Designing a Minibinder for a HigA Antitoxin

How can a small protein hold a surface where greasy side chains lie among charges and exposed backbone? Burying hydrocarbon is favorable, but a polar group taken out of water needs a new partner. That is the problem posed by this site on the addiction module antidote protein of the HigA family from Enterobacterales, here faced by a 66-residue minibinder. All structures and binding effects below are model predictions, and experiments might show otherwise.

Target sequence: MDTIKREPTTVGEMLTEEFLKPLDMSQEFFGQKLGMSRKVINQICTDKRRLTFDEAVNMAILLNTDPDFWINVQAAHDRWQARQEINKRIDNGVQPLFKAAHI

Starting binder sequence: ESAYRVLRIRLEEVLKERPSLEEYKRRAMEIYREVEKEQGEDVDPDAFEDFLEFLYRLAEARRAAQ

Predicted structure:
């Protein structure tokens, strides 16, 4: 059986499980350092809010990751989601304007 | 468990051995391939490279503070 591609780690899961918890860092403290309210940090952590460019860059600075780390995490999930959405819409009758295999 | 949780745990075990950067990266890439296959989760290679380097820097910082 071929390996089934699973949903990648979200920004919220990454921040919560792989950064805040292991660093013993509360959402309140992280928000204070980021200049954002605890409510906004919680929305990010629960995937109710997408990162803006400024937020992603500031998070990379604070957490000492490469500048594009959070951008890449968000994009990886977006790419996965786009593949699910495209398949769903093709199954529901949306057709490409041309077939790549016959160009 | 997410692929990144498994990756972090295994990478932290490697870092306890205090490897050179070259050895750490070699081991990290082996772990990456194993975990991606085991979990069936797509792990972006650029994000993973940043993540493994972050863990290495964190481990160095913690040792320097002792």
């Amino acid at each position: 059986m071929d390996t089934i591609k699973r949903e990648p780690t979200t920004v919220g899961e990454m921040l919560t499980e792989e950064f805040l918890k292991p660093l013993d860092m509360s959402q309140e403290f992280f928000g204070q350092k980021l200049g954002m309210s605890r409510k906004v940090i919680n929305q990010i952590c629960t995937d109710k809010r997408r990162l803006t460019f400024d937020e992603a860059v500031n998070m990379a600075i604070l957490l000492n990751t490469d500048p594009d780390f959070w951008i890449n995490v968000q994009a990886a999930h977006d790419r996965w989601q786009a593949r699910q959405e495209i398949n769903k819409r093709i199954d529901n009758g949306v057709q490409p304007l041309f077939k790549a295999a016959h160009i | 468990e997410s692929a990144y949780r498994v990756l972090r745990i295994r990478l932290e075990e490697v870092l306890k051995e205090r490897p050179s950067l070259e050895e750490y990266k070699r081991r990290a890439m082996e772990i990456y391939r194993e975990v991606e296959k085991e979990q069936g989760e797509d792990v972006d290679p650029d994000a993973f490279e940043d993540f493994l380097e972050f863990l290495y820097r964190l481990a160095e910082a913690r040792r320097a503070a002792q």

The binder meets the target with helix 1, helix 3 and the loop before helix 3. Each mutant is made from and compared with the template, the best design so far.

1. If the template acquires tyrosine 4 to glutamate, which way is binding expected to move? Prediction: downward. In binder helix 1, Tyr4 rests against the target's Thr9, Met14 and Glu18. The mutant cannot be placed reliably, so its contacts are unknown, but a negative charge beside Glu18 is plausibly unwelcome.

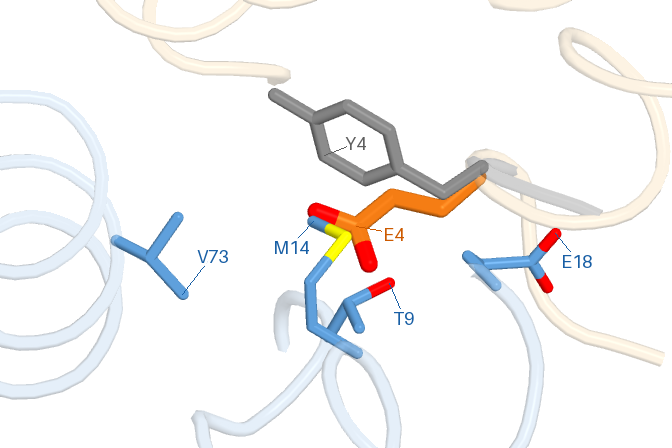
Tyrosine 4 to glutamate, overlaid on the template's pose near target Thr9, Met14, Glu18 and Val73, with the old side chain gray, the new one orange and target residues blue. The close-ups each come from a single predicted structure, whose polar contacts are dashed; a bond that most other predictions lack is treated as absent in the text.

2. If the tyrosine 4 to alanine mutant were made, would it lose grip on the target? Prediction: yes, its grip loosens. A methyl replaces the ring that lies against target Thr9, Met14 and Glu18, and again no dependable pose emerges. Alanine adds no charge, so this template may rely on the surface the ring covers.

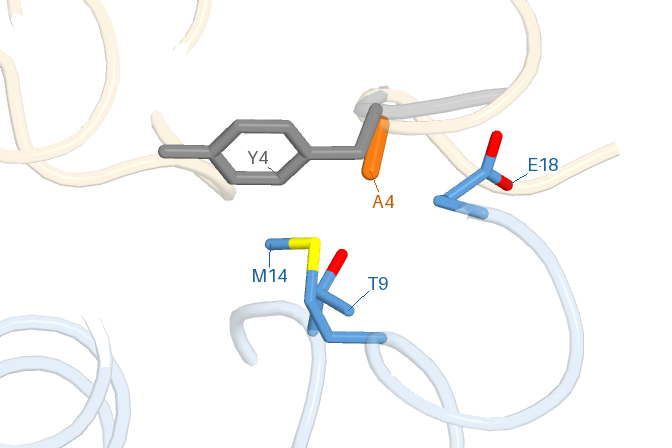
Tyrosine 4 to alanine, overlaid on the template's pose, with target Thr9, Met14 and Glu18.

3. Does phenylalanine 54 to tryptophan reduce the binder's modelled affinity? Prediction: no, it raises it. Phe54, in binder helix 3, touches target Phe19. Tryptophan keeps that contact, reaches target Leu23 and Thr65, and hydrogen-bonds to the backbone of target Leu63. The indole probably suits this spot because it offers both a broad greasy face and an NH donor. Binder Glu53 also no longer sits close to the like-charged target Asp66. This mutant becomes the template.

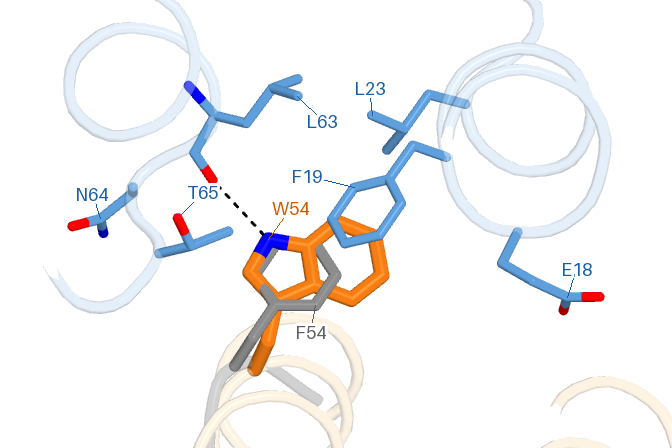
Phenylalanine 54 to tryptophan, with target Phe19, Leu23, Leu63 and Thr65.

4. Suppose this new template acquires tyrosine 4 to alanine: which direction does binding take? Prediction: sharply downward. Binder Tyr4 here contacts target Thr9 and Met14, and the mutant has no trustworthy docking position. Binder Trp54 apparently does not make up for the missing ring.

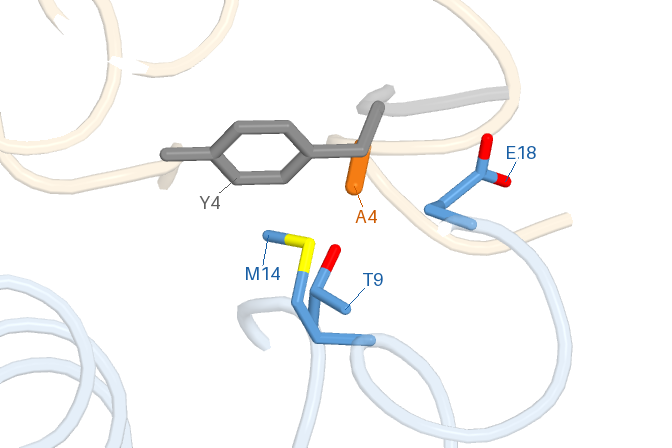
Tyrosine 4 to alanine, with target Thr9, Met14 and Glu18.

5. Would a mutant with glutamate 41 to aspartate and phenylalanine 51 to glutamine lose grip? Prediction: yes, its grip loosens greatly. The binder's loop residue Glu41 lies against target Arg6 and Pro8 and hydrogen-bonds to the side chain and backbone of Thr9. Binder Phe51, in helix 3, nestles among target Glu18, Phe19 and Phe69. The mutant's pose is uncertain. Aspartate may be too short, or glutamine too polar for aromatic neighbors, but the two effects cannot be separated.

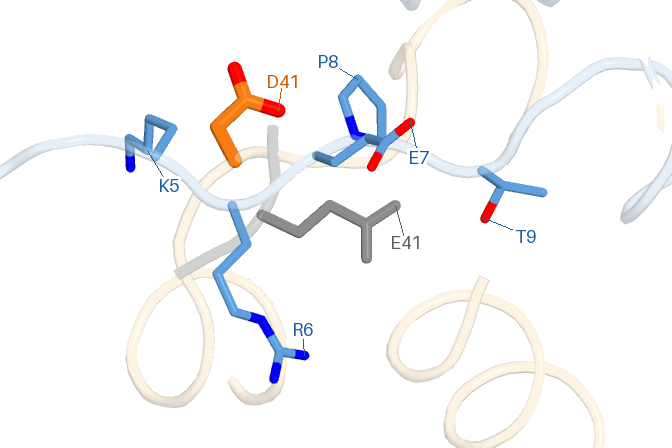
Glutamate 41 to aspartate, overlaid on the template's pose, with target Arg6, Pro8 and Thr9.

6. Does aspartate 44 to glutamine reduce the computed affinity? Prediction: yes, it does. Asp44, in the binder's loop, forms a salt bridge with target Arg79, whereas neutral glutamine only grazes target Ala76 and Arg79. Losing the charge pair with little in return may be the cost in this template.

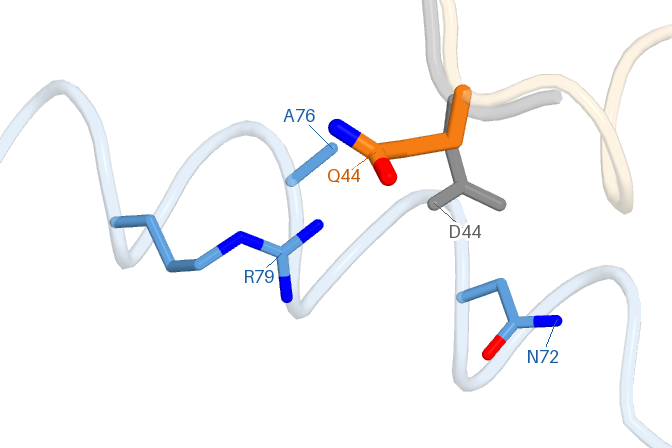
Aspartate 44 to glutamine, with target Asn72, Ala76 and Arg79.

7. If the template takes on leucine 7 to isoleucine, which way does binding go? Prediction: strongly upward. Neither side chain at this helix 1 position makes lasting contact with the target. Elsewhere, binder Ser2 gains a hydrogen bond to target Thr9, and binder Asp42 gains a backbone hydrogen bond with target Arg6 and a salt bridge with target Arg83. Binder Arg8 stops leaning on target Glu18. Isoleucine may alter the binder's internal fit, though no direct contact explains the gain. The mutation is carried forward.

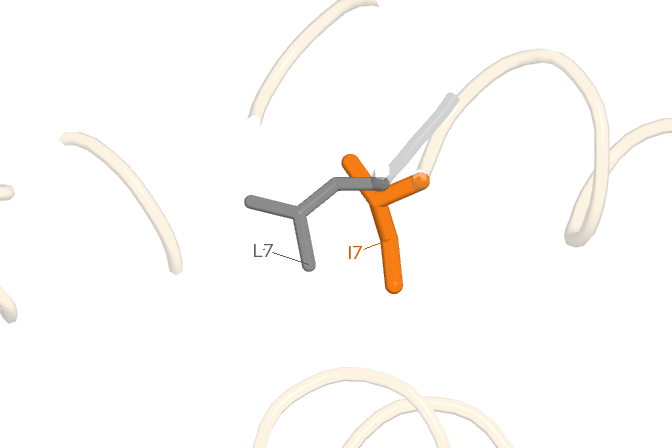
Leucine 7 to isoleucine, with no target residue near enough to be drawn.

8. If glutamate 41 to tyrosine and phenylalanine 51 to leucine were made together, would the binder lose grip? Prediction: yes, severely. A bulky ring replaces the binder carboxylate that bonds to target Thr9, and a smaller side chain replaces the ring beside target Phe19 and Phe69. The model settles on no reliable arrangement, and either mutation, or both, could be responsible.

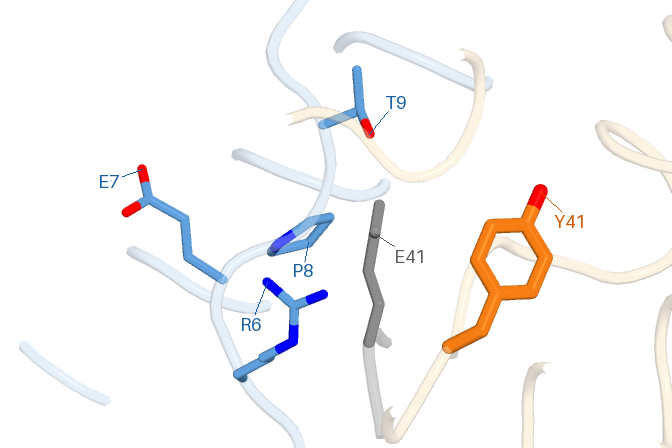
Glutamate 41 to tyrosine, overlaid on the template's pose, with target Arg6, Pro8 and Thr9.

9. Do glutamate 41 to glutamine and aspartate 42 to tyrosine together reduce the modelled affinity? Prediction: yes, they do. Binder Gln41 hydrogen-bonds to target Arg6 and Glu13, giving up glutamate's bonds to Thr9. Binder Tyr42 lies against target Arg6 and Pro8 and pairs backbones with Glu7, replacing aspartate's links to Lys5, Arg6 and Arg83. Binder Glu36 gains a salt bridge to target Arg6, while binder Glu1, Ser2 and Gln39 lose hydrogen bonds. The loop seems to shift into a poorer fit, though neither mutation can be singled out.

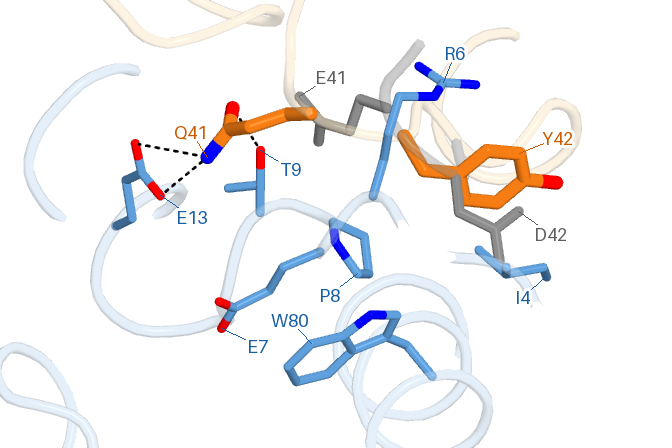
Glutamate 41 to glutamine and aspartate 42 to tyrosine, with target Arg6, Glu7, Pro8, Thr9 and Glu13.

10. Should the template acquire glycine 40 to asparagine, which direction would binding move? Prediction: probably nowhere; it stays about flat. Both residues at this binder loop position pair with the backbone of target Arg6, a bond that needs no side chain. Binder Asp42 gains a salt bridge to target Lys5, while binder Gln39 and Asp42 lose hydrogen bonds to target Arg6, so the changes may offset one another. The template stays as it is.

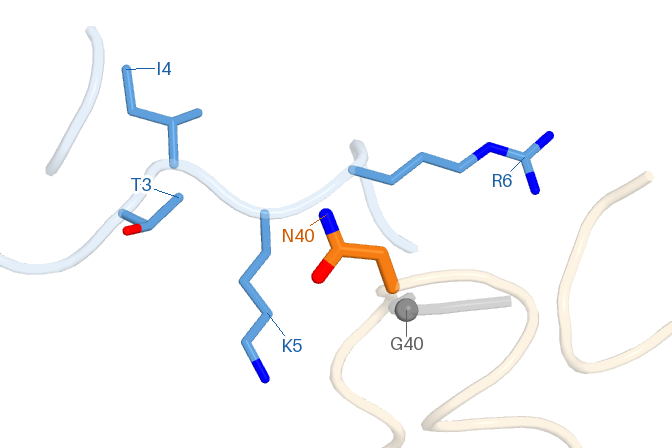
Glycine 40 to asparagine, with target Thr3, Ile4, Lys5 and Arg6.

11. Would the mutant combining glycine 40 to asparagine with alanine 47 to valine lose grip? Prediction: no, its grip tightens. In binder helix 3, Ala47 touches target Phe69, and valine extends that contact to Asn72 and Val73. Binder Asn40 keeps its backbone pairing and adds a hydrogen bond to the backbone of target Ile4. Because asparagine alone changes little, valine's fuller fit is the likelier source of the gain, although the two may cooperate. Both mutations enter the template.

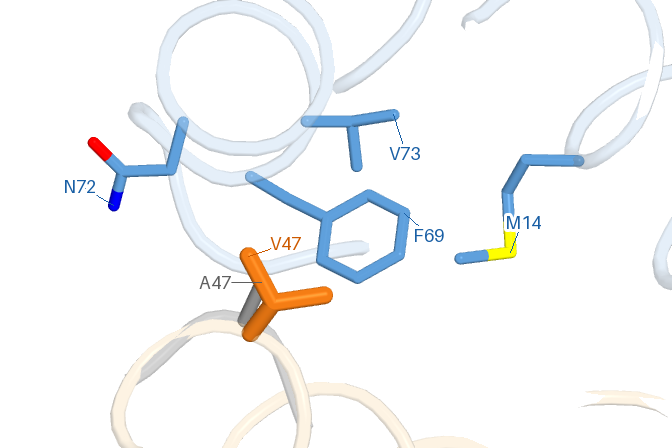
Alanine 47 to valine, with target Met14, Phe69, Asn72 and Val73.

12. Do arginine 5 to lysine and aspartate 44 to valine reduce the computed affinity? Prediction: no, they leave it about as is. In binder helix 1, lysine preserves arginine's salt bridges to target Glu17 and Glu18 and adds a backbone hydrogen bond to Glu18. Binder Val44 gives up the salt bridge to target Arg79 and only brushes that residue and Ala76. That bridge thus seems dispensable here, unless lysine masks its loss. Neither mutation is kept.

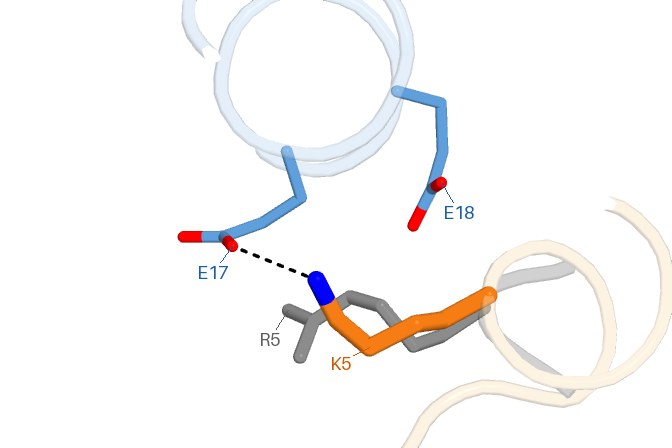
Arginine 5 to lysine, with target Glu17 and Glu18.

13. If the template acquires tyrosine 4 to alanine together with aspartate 50 to glycine, which way does binding move? Prediction: upward. Binder Ala4 keeps tyrosine's contacts with target Thr9 and Met14, and binder Phe51 now reaches Met14 too. In helix 3, binder Asp50 presses against target Asp66 and Phe69 and lies near Asp68; glycine scarcely meets this patch and carries no charge. Relief of repulsion is a plausible reason for the gain, but glycine is not tested alone. The template has also changed since alanine 4 was last tried, so the value of that ring appears to depend on context. Both mutations are carried forward.

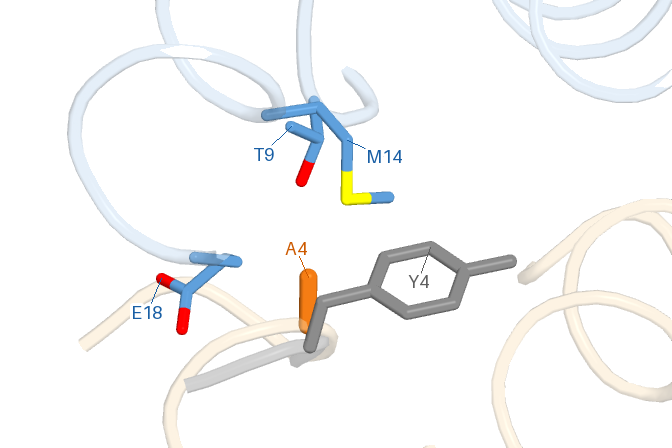
Tyrosine 4 to alanine, with target Thr9, Met14 and Glu18.

14. If alanine 3 to glycine and arginine 62 to phenylalanine were made, would the binder lose grip? Prediction: yes, its grip loosens greatly. Binder Ala3, in helix 1, only skims target Arg6, and binder Arg62, in helix 3, only skims target Pro22 and Leu23. The mutant has no dependable pose, and such faint contacts do not explain the drop. Glycine might fray the helix, or phenylalanine might disturb the binder's fold.

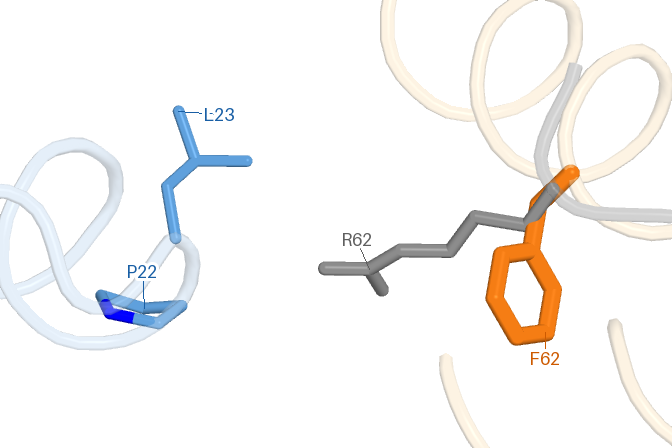
Arginine 62 to phenylalanine, overlaid on the template's pose, with target Pro22 and Leu23.

15. Does glutamate 1 to aspartate reduce the modelled affinity? Prediction: no, it stays much the same. Either acid at the binder's N-terminus makes a backbone hydrogen bond to target Arg6, so side-chain length probably matters little. Binder Gln39 also gains a hydrogen bond to that arginine, without evident benefit. The template is unchanged.

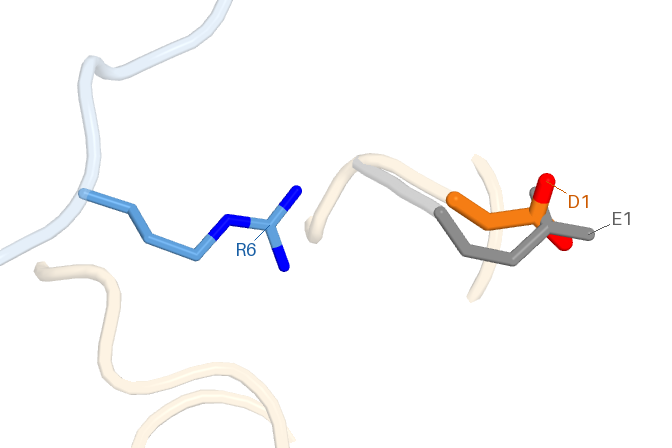
Glutamate 1 to aspartate, with target Arg6.

16. Were the template to acquire phenylalanine 51 to valine, which direction would binding take? Prediction: downward. Binder Phe51 spans target Met14, Glu18, Phe19 and Phe69. Valine retains Met14 and Phe69 but falls short of Glu18 and Phe19. Being hydrophobic seems insufficient without the ring's reach, which also fits the losses in the double mutants carrying glutamine or leucine here.

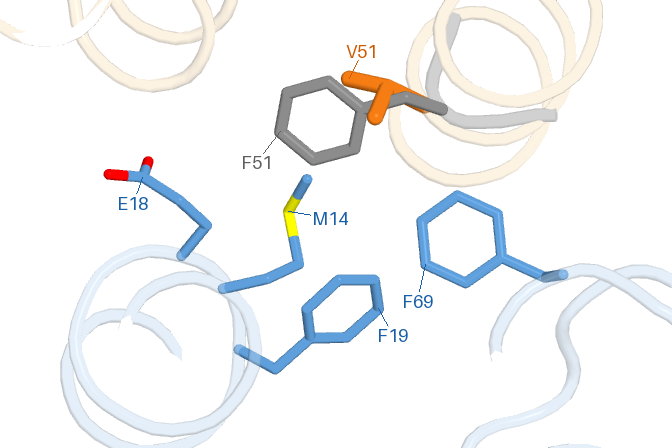
Phenylalanine 51 to valine, with target Met14, Glu18, Phe19 and Phe69.

17. Would the arginine 57 to leucine mutant lose grip on the target? Prediction: no, its grip stays about the same. In binder helix 3, Arg57 hydrogen-bonds to the backbone of target Asn64, while leucine simply rests against that residue. Binder Glu1 also loses its bond to target Arg6. The new surface contact may roughly repay these losses, and the template keeps arginine.

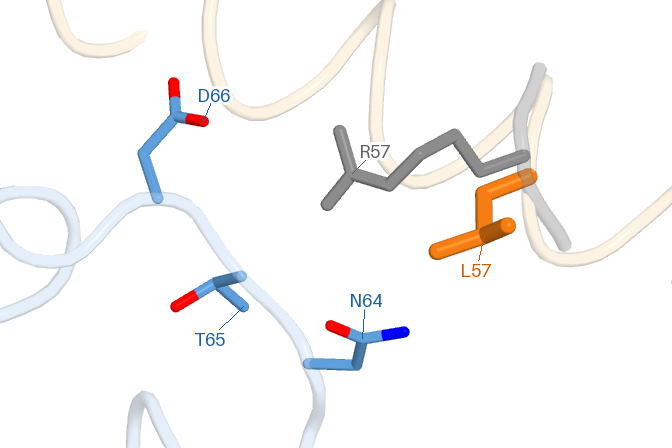
Arginine 57 to leucine, with target Asn64, Thr65 and Asp66.

The best design overall is mutant 13, which differs from the start by Ala4, Ile7, Asn40, Val47, Gly50 and Trp54. It is predicted to bind far better than the starting binder, and its interface is modelled with confidence.

Final binder sequence: ESAARVIRIRLEEVLKERPSLEEYKRRAMEIYREVEKEQNEDVDPDVFEGFLEWLYRLAEARRAAQ

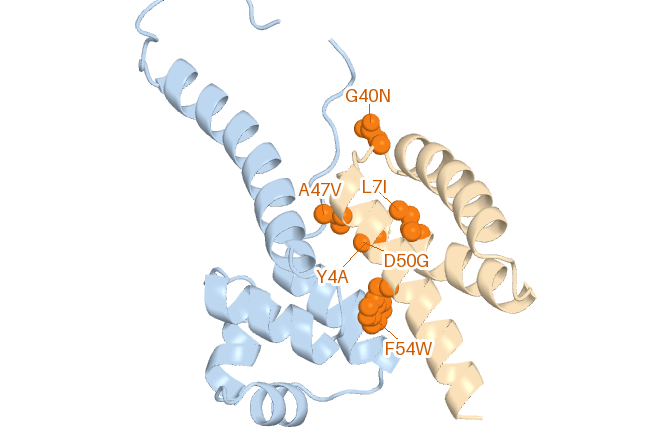
The final complex, with the target pale blue, the binder pale orange and the side chains that differ from the start as orange spheres.

For this target, the predictions favor a well-filled hydrophobic face on binder helix 3. That means valine at 47 against target Phe69 and Val73, phenylalanine at 51 between target Met14, Phe19 and Phe69, and tryptophan at 54, covering target Phe19 and Leu23 while bonding to the Leu63 backbone. Away from the interface, they favor isoleucine at binder position 7.

Around that core, the favored designs use complementary charges. Positive side chains at binder positions 5 and 8 meet target Glu17 and Glu18. The binder's loop pairs its backbone with target Arg6 at position 40 and sets Glu41, Asp42 and Asp44 toward target Arg6, Lys5 and Arg79. Binder positions 1 and 57 tolerate the substitutions tried.

The predictions argue against shrinking binder Phe51 and against replacing Glu41, although the latter changes only in double mutants. They also disfavor glutamate at 4, glutamine at 44, and glycine at 3 combined with phenylalanine at 62. An acid at binder position 50, facing target Asp66 and Asp68, is probably best avoided, and alanine at 4 is favored only in the later template, alongside glycine at 50.